# Replacing side chains in a nanobody against a bacterial DNA-binding protein

The starting design is a 112-residue nanobody (VHH), modelled with its CDR2 and neighboring framework lying against a helical surface of a bacterial DNA-binding protein. However plausible they look, all structures and binding outcomes here are computed, and none has been measured.

Target sequence: MNQEVLDNLQLAERWKLIGTQTAIAKRFQRLRALPKSNPRHLKAFKIGNQARYRLLDIMEYEDRNAQRSRRTIGSNQASR

Starting nanobody: EVQLVESGGGLVQAGGSLRLSCVASGITIRTRAMAWYRQPPGNERDWVATIYKDKTAYADSVKGRFTVSRDNAKNTLYLQMNSLEPEDTATYYCWDYNSRIWGQGTLVTVSS

Here is the predicted structure of the unmutated complex.
Amino acid sequence: MNQEVLDNLQLAERWKLIGTQTAIAKRFQRLRALPKSNPRHLKAFKIGNQARYRLLDIMEYEDRNAQRSRRTIGSNQASR
Amino acid sequence: EVQLVESGGGLVQAGGSLRLSCVASGITIRTRAMAWYRQPPGNERDWVATIYKDKTAYADSVKGRFTVSRDNAKNTLYLQMNSLEPEDTATYYCWDYNSRIWGQGTLVTVSS
């Protein structure tokens, strides 16, 4: 019920990422491996051996990193 | 105490439009994550849409037809429903992720 959940493909589609499924999965793996204190840390959980992302965690990630992206480049949200 | 009160449901023809409202009290909705769910007759509640700040997301079955929004001055969450289909018939509920409170629901019936 509170379980709106994305897999890697759905997250890639939401962020409009271009690349092979393998390259995108490795990028997400690197983001998940960041320390939790790093604002770019991608929070996830597992179903079996597959990473899954709660929608609210993704929305909070986007908010956190949109402000950081704007500060870094001084214009709009950089390529996500 | 948190209360969520949905309204705006009713009988509408297929292809028609309807706007649902959810008035909140006991919380300020401006920065909260909130959602719409619906429960078709005899079925479980299904997620419809979520809003958090300027971010939204929709179930595939409603993308392009439904829009979630809010009016912070009125502390009210909205669901604009266009191109309604009989499969949209359900009781619609708003949901606050933080307090985990449901509203009482508002019935939408879409006739052929």
């Amino acid at each position: 019920m509170n379980q709106e959940v994305l897999d890697n493909l759905q997250l890639a589609e939401r962020w409009k990422l271009i690349g092979t499924q393998t390259a995108i999965a490795k990028r997400f793996q690197r983001l998940r491996a960041l320390p939790k204190s790093n604002p770019r840390h991608l929070k996830a959980f597992k179903i079996g051996n597959q990473a899954r992302y709660r929608l609210l965690d993704i929305m909070e990630y986007e908010d956190r990193n949109a402000q950081r992206s704007r500060r870094t480049i001084g214009s709009n949200q950089a390529s996500r | 105490e948190v209360q969520l009160v949905e309204s705006g449901g009713g009988l509408v023809q297929a292809g028609g439009s309807l706007r649902l409202s959810c008035v909140a009290s006991g919380i300020t909705i401006r920065t909260r994550a909130m959602a719409w769910y619906r429960q078709p007759p005899g079925n479980e509640r299904d997620w419809v849409a979520t809003i958090y700040k300027d971010k939204t997301a929709y179930a595939d079955s409603v993308k392009g037809r439904f829009t979630v929004s809010r009016d912070n001055a009125k502390n009210t969450l909205y669901l604009q429903m266009n191109s309604l289909e009989p499969e949209d018939t359900a009781t619609y509920y708003c949901w606050d992720y933080n307090s985990r409170i449901w509203g009482q629901g508002t019935l939408v019936t879409v006739s052929s």

Residues are numbered sequentially along each chain, not by an antibody scheme.

The target offers a nonpolar patch made of Leu55, Leu56 and Met59, covered by the binder's Ala33, Trp47, Thr50, Tyr52 and Ala57. On one side lie the target's acidic Glu60, Glu62 and Asp63. Binder Lys53 forms a salt bridge with Asp63, while binder Lys55 rests along Met59, Glu62 and Asp63. Elsewhere, binder Tyr37 and Tyr97 hydrogen-bond to Glu4 in the target's N-terminal loop, and binder Thr56 makes a backbone hydrogen bond to target Arg14.

Each trial alters the best design so far, called the incumbent, and is compared with it.

## Y97F

Does Y97F cost us anything in binding to the target? Yes, binding is predicted to weaken. Tyr97, in CDR3, hydrogen-bonds to target Glu4 and leans on target Leu56. Phenylalanine keeps the ring but lacks the hydroxyl, and the variant cannot be placed reliably on the target. The hydrogen bond probably helps anchor the nanobody. Tyr97 stays.

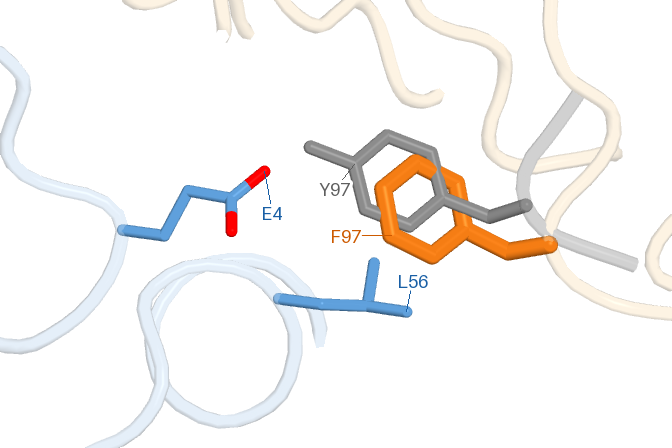
Y97F beside target Glu4 and Leu56, with the old side chain gray, the new one orange and target residues blue, as in every close-up. The close-ups each come from a single predicted structure, whose polar contacts are dashed; only those that persist from model to model count as bonds in the text.

## T50D + Y52W + W95M

Is T50D + Y52W + W95M an upgrade? No, it is predicted to be a large downgrade. In CDR2, Thr50 touches target Leu55 and Met59, and Tyr52 covers target Leu56, Met59 and Glu60. Trp95, in CDR3, has no lasting contact. The variant has no dependable binding position. Burying aspartate against nonpolar residues could be costly, and tryptophan could crowd position 52, but the three effects cannot be separated. None is kept.

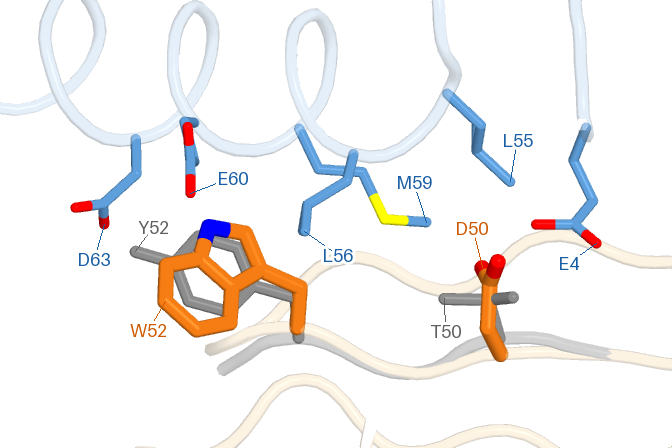
Y52W and T50D laid onto the earlier design's pose, near target Glu4, Leu55, Leu56, Met59, Glu60 and Asp63.

## Y58S

If Y58S went into the binder, would the complex be more or less stable? About equally stable, by prediction. Neither tyrosine nor serine at this CDR2 position holds a contact with the target, which may be why the ring is dispensable. Binder Lys55 loses its touch on target Asp63 at no apparent cost. The incumbent keeps Tyr58.

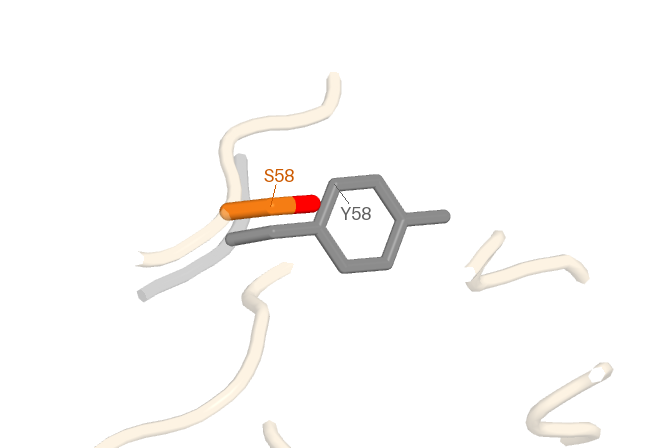
Y58S, with no target residue close enough to be drawn.

## T50L + Y52I + K53Q

Does the T50L + Y52I + K53Q variant retain less affinity than the incumbent? Yes, its predicted affinity is far lower. These CDR2 replacements enlarge the side chain over target Leu55 and Met59, remove the ring at 52, and take away the charge that pairs with target Asp63. The modelling finds no convincing complex. Losing either the ring or the salt bridge could matter, but this trial cannot assign blame. The incumbent stands.

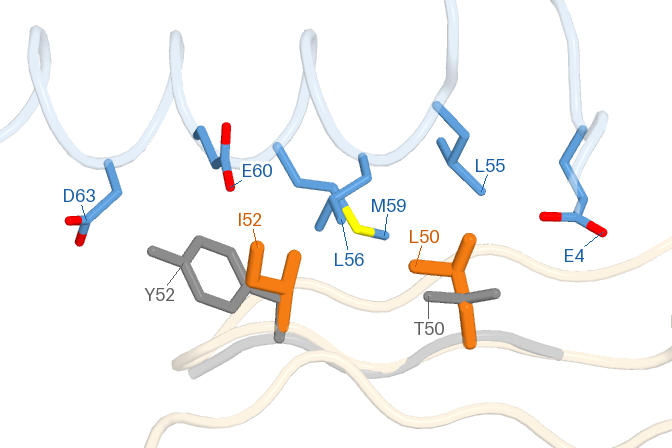
Y52I and T50L laid onto the earlier design's pose, near target Glu4, Leu55, Leu56, Met59, Glu60 and Asp63.

## K55L

Would the K55L variant be preferred over the incumbent for engaging the target? Yes, it is predicted to bind better. Lys55, in CDR2, lies against target Met59, Glu62 and Asp63 without forming a salt bridge. Leucine touches the same residues, so the site seems to reward hydrocarbon surface more than positive charge, despite its acidic neighbors. A close, like-charge approach of binder Asp54 to target Asp63 also disappears, which may help. K55L is carried forward.

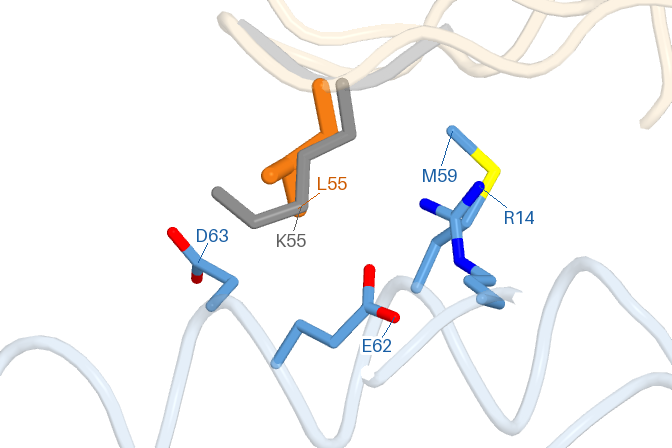
K55L near target Arg14, Met59, Glu62 and Asp63.

## R32N + A33Y + L55I

Does R32N + A33Y + L55I cost us anything in binding? Yes, the computed binding is weaker. In CDR1, position 32 makes no steady contact before or after. Tyr33 keeps alanine's contact with target Leu56 and adds a hydrogen bond to that residue's backbone. Binder Ile55 meets the same partners as leucine. These contacts do not explain the loss, and no single replacement can be blamed. All three are dropped.

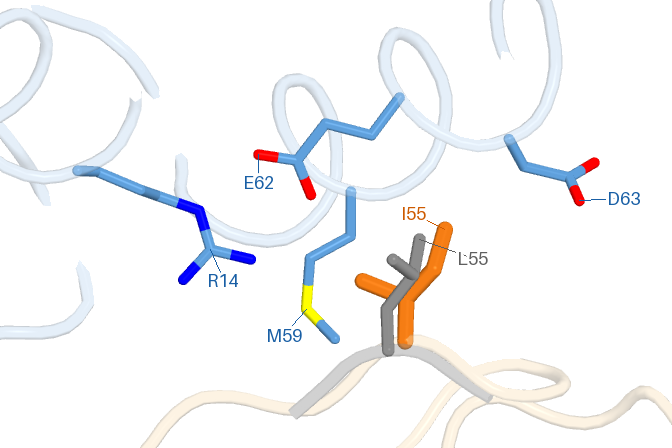
L55I near target Arg14, Met59, Glu62 and Asp63.

## L55R

Is L55R an upgrade? No, a predicted downgrade. Arginine might seem a natural partner for the nearby acids, yet it forms no salt bridge. It touches only target Glu62, giving up leucine's contacts with Met59 and Asp63. With both lysine and arginine faring worse than leucine, a compact nonpolar side chain appears to suit this spot. The binder keeps Leu55.

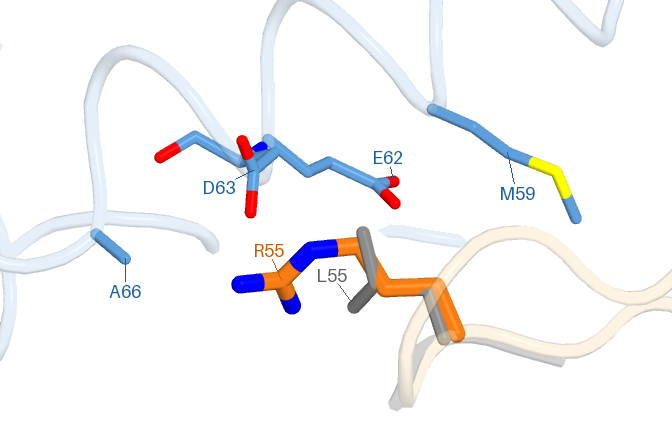
L55R near target Met59, Glu62, Asp63 and Ala66.

## W95T

If W95T went into the binder, would the complex be more or less stable? More stable, according to the prediction. Neither side chain at this CDR3 position keeps a contact with the target, so the effect looks indirect. In the framework, binder Tyr37 now presses against target Glu4, and binder Asp60 against target Gln3. Removing the bulky indole may let the target's N-terminal loop settle closer. W95T joins K55L in the incumbent.

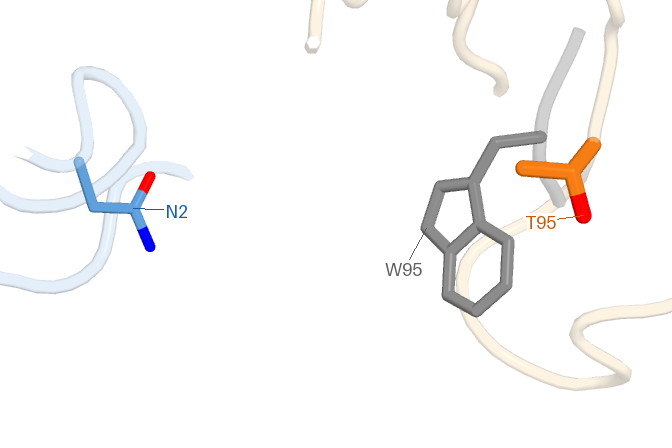
W95T near target Asn2.

## T50L

Does the T50L variant retain less affinity than the incumbent? No, its predicted affinity is about the same. In this incumbent Thr50 reaches only target Met59, whereas leucine spans target Leu55, Leu56 and Met59. Binder Tyr52 gains contact with Leu56. At target Glu4, binder Tyr97 adds a contact and binder Arg100 a salt bridge, while Tyr37 loses its close fit. Leucine evidently fits, but the extra contacts bring no clear gain. Thr50 remains.

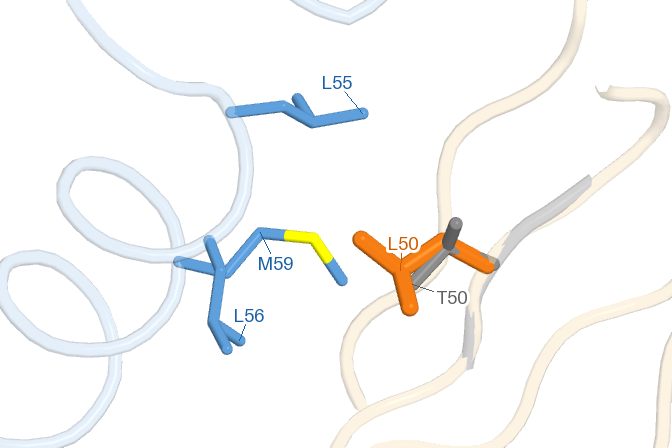
T50L against target Leu55, Leu56 and Met59.

## T50F + A59T + Y97N

Would the T50F + A59T + Y97N variant be preferred for engaging the target? No, the incumbent is predicted to bind far better. Binder Thr50 sits on target Met59, binder Ala59 in CDR2 only grazes target Gln3, and Tyr97 links target Glu4 and Leu56. No trustworthy arrangement emerges for the variant. Phenylalanine may be too large at 50, and asparagine too short to do tyrosine's job, though neither is tested alone. Nothing is carried forward.

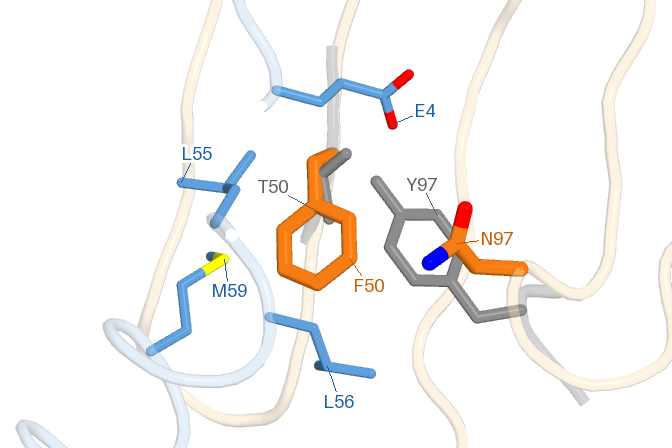
Y97N and T50F laid onto the earlier design's pose, near target Glu4, Leu55, Leu56 and Met59.

## Y52I

Does Y52I cost us anything in binding? Yes, a great deal of predicted binding is lost. The incumbent's Tyr52 lies across target Met59, Glu60 and Asp63, and with isoleucine the nanobody no longer docks convincingly. Being nonpolar is apparently not enough, as a short, branched side chain cannot supply a ring's broad face. This replacement could by itself account for the result with T50L + Y52I + K53Q. Tyr52 stays.

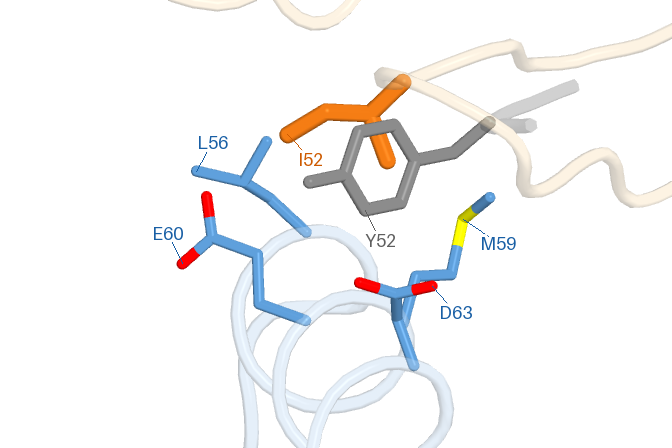
Y52I near target Leu56, Met59, Glu60 and Asp63.

## Y52N + A59V + Y97L

Is Y52N + A59V + Y97L an upgrade? No, the prediction is a steep downgrade. The binder loses both the ring over target Met59, Glu60 and Asp63 and the hydroxyl that bonds to target Glu4, while its position 59, at the fringe near target Gln3, grows bulkier. The variant's placement is unresolved. The result fits the earlier losses at 52 and 97, though it isolates neither. The incumbent is unchanged.

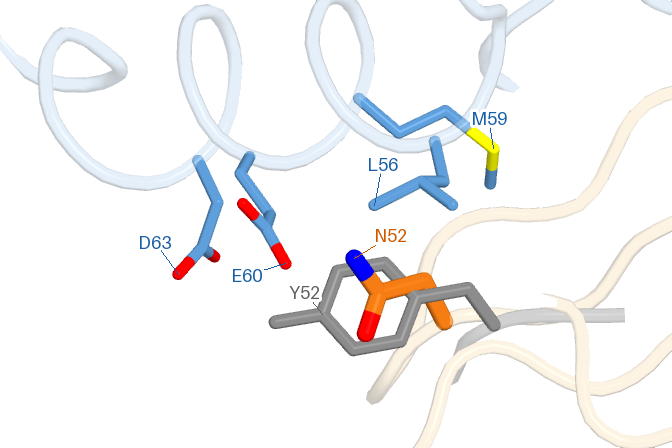
Y52N near target Leu56, Met59, Glu60 and Asp63.

## Y52F

If Y52F went into the binder, would the complex be more or less stable? Its computed stability is about equal. Phenylalanine covers target Met59, Glu60 and Asp63 just as tyrosine does. The ring thus seems to be what counts at 52, whereas removing the hydroxyl at 97 carries a penalty. With no clear gain, the incumbent keeps tyrosine.

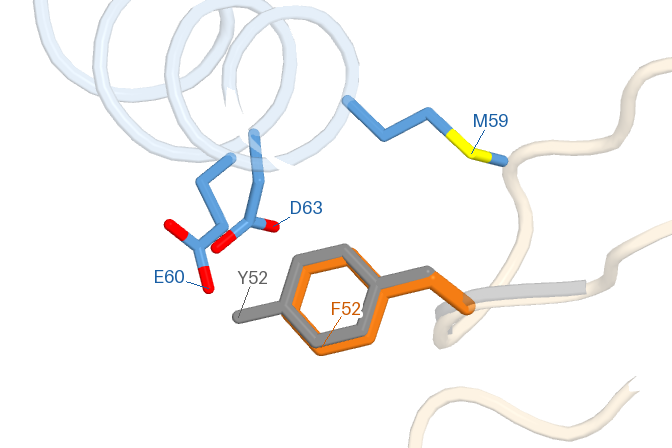
Y52F against target Met59, Glu60 and Asp63.

## T50L + Y52F + L55I

Does the T50L + Y52F + L55I variant retain less affinity than the incumbent? No, it is predicted to hold more. Leu50 extends threonine's contact with target Met59 to target Leu55 and Leu56. Phe52 adds Leu56 to tyrosine's partners, and binder Ile55 keeps Met59, Glu62 and Asp63. Binder Tyr97 also gains a contact with target Glu4, and binder Arg100 forms a salt bridge to it.

T50L and Y52F each make little difference alone, and L55I has no trial of its own, so the credit belongs to the combination. The three may form a better-fitting nonpolar surface around target Met59. All are carried forward.

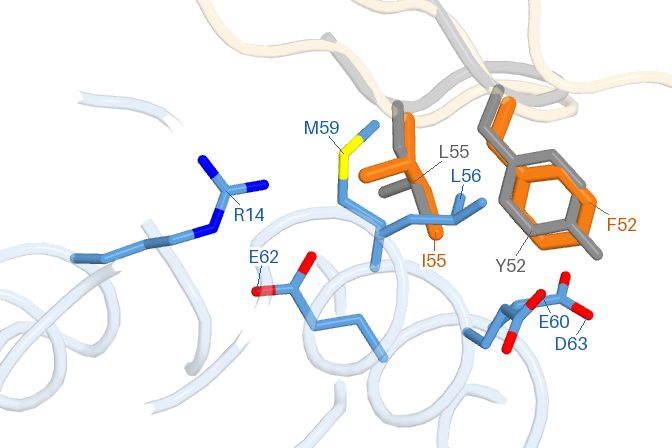
Y52F and L55I near target Arg14, Leu56, Met59, Glu60, Glu62 and Asp63.

## L50V

Would the L50V variant be preferred for engaging the target? No, the incumbent is expected to bind better. Valine still touches target Leu55 and Met59 but falls short of Leu56, and binder Ala33 and Phe52 lose that residue too. Leucine's reach seems to matter with these neighbors, even though the similarly short threonine matches it in an earlier incumbent. Leu50 stays.

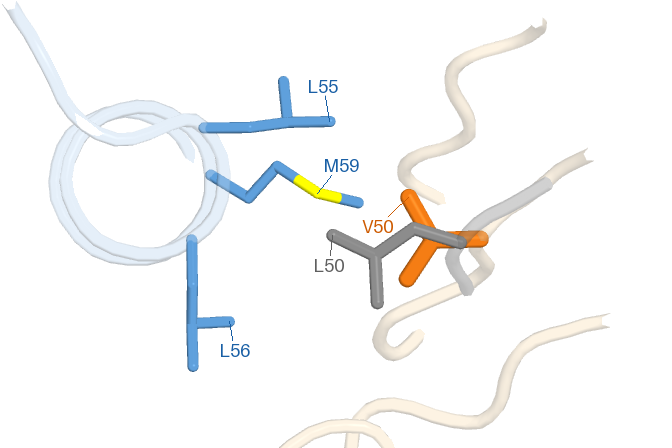
L50V near target Leu55, Leu56 and Met59.

## A57D

Does A57D cost us anything in binding? Yes, predicted binding falls. Ala57, in CDR2, rests on target Leu55. Aspartate keeps that contact and adds a salt bridge to target Arg14, but binder Thr56 loses its backbone hydrogen bond to the same arginine. The new pairing probably fails to repay that loss and the cost of placing a charge beside a leucine. Ala57 stays.

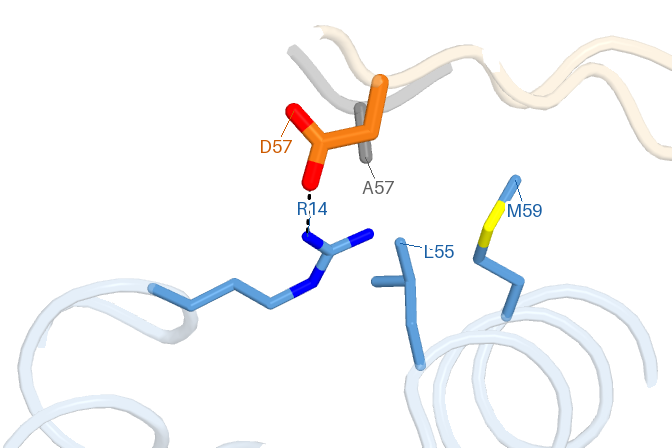
A57D near target Arg14, Leu55 and Met59.

## The final design and what the target favors

The best design overall carries T50L + Y52F + K55I + W95T relative to the start. It is predicted to bind far better than the starting nanobody, and its interface is modelled with confidence.

Final nanobody: EVQLVESGGGLVQAGGSLRLSCVASGITIRTRAMAWYRQPPGNERDWVALIFKDITAYADSVKGRFTVSRDNAKNTLYLQMNSLEPEDTATYYCTDYNSRIWGQGTLVTVSS

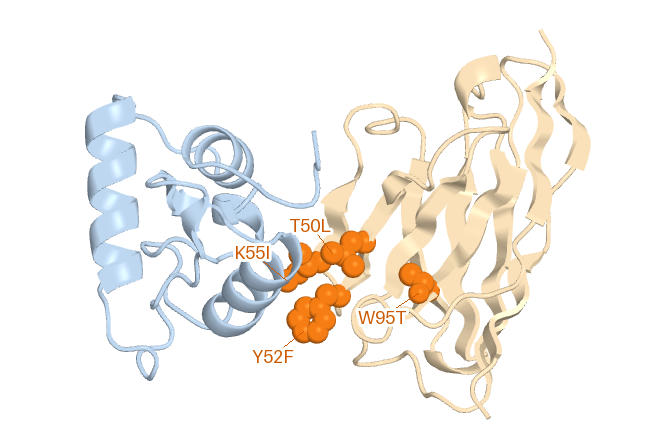
The whole final complex, with the target pale blue, the binder pale orange and the side chains that differ from the start as orange spheres.

The predictions favor a fitted nonpolar cover for target Leu55, Leu56 and Met59. On the binder, that means an aromatic ring at 52, leucine at 50 and a branched aliphatic side chain at 55, with leucine at 50, phenylalanine at 52 and isoleucine at 55 working best as a set. Alanine does better than aspartate at 57, and threonine better than tryptophan at 95, although that position holds no direct contact.

Polar contacts frame this core. Target Glu4 takes hydrogen bonds from binder Tyr97 and Tyr37 and a salt bridge from Arg100. Target Asp63 pairs with binder Lys53, and target Arg14 and Gln3 make backbone hydrogen bonds with binder Thr56 and Asp60. Of these binder residues, only Tyr97 is tested alone, and the predictions favor keeping its hydroxyl.

They disfavor removing the ring at binder position 52, shortening Leu50 to valine, and placing a positive charge at 55 or aspartate at 57. An added hydrogen bond or salt bridge does not by itself secure better predicted binding to this target.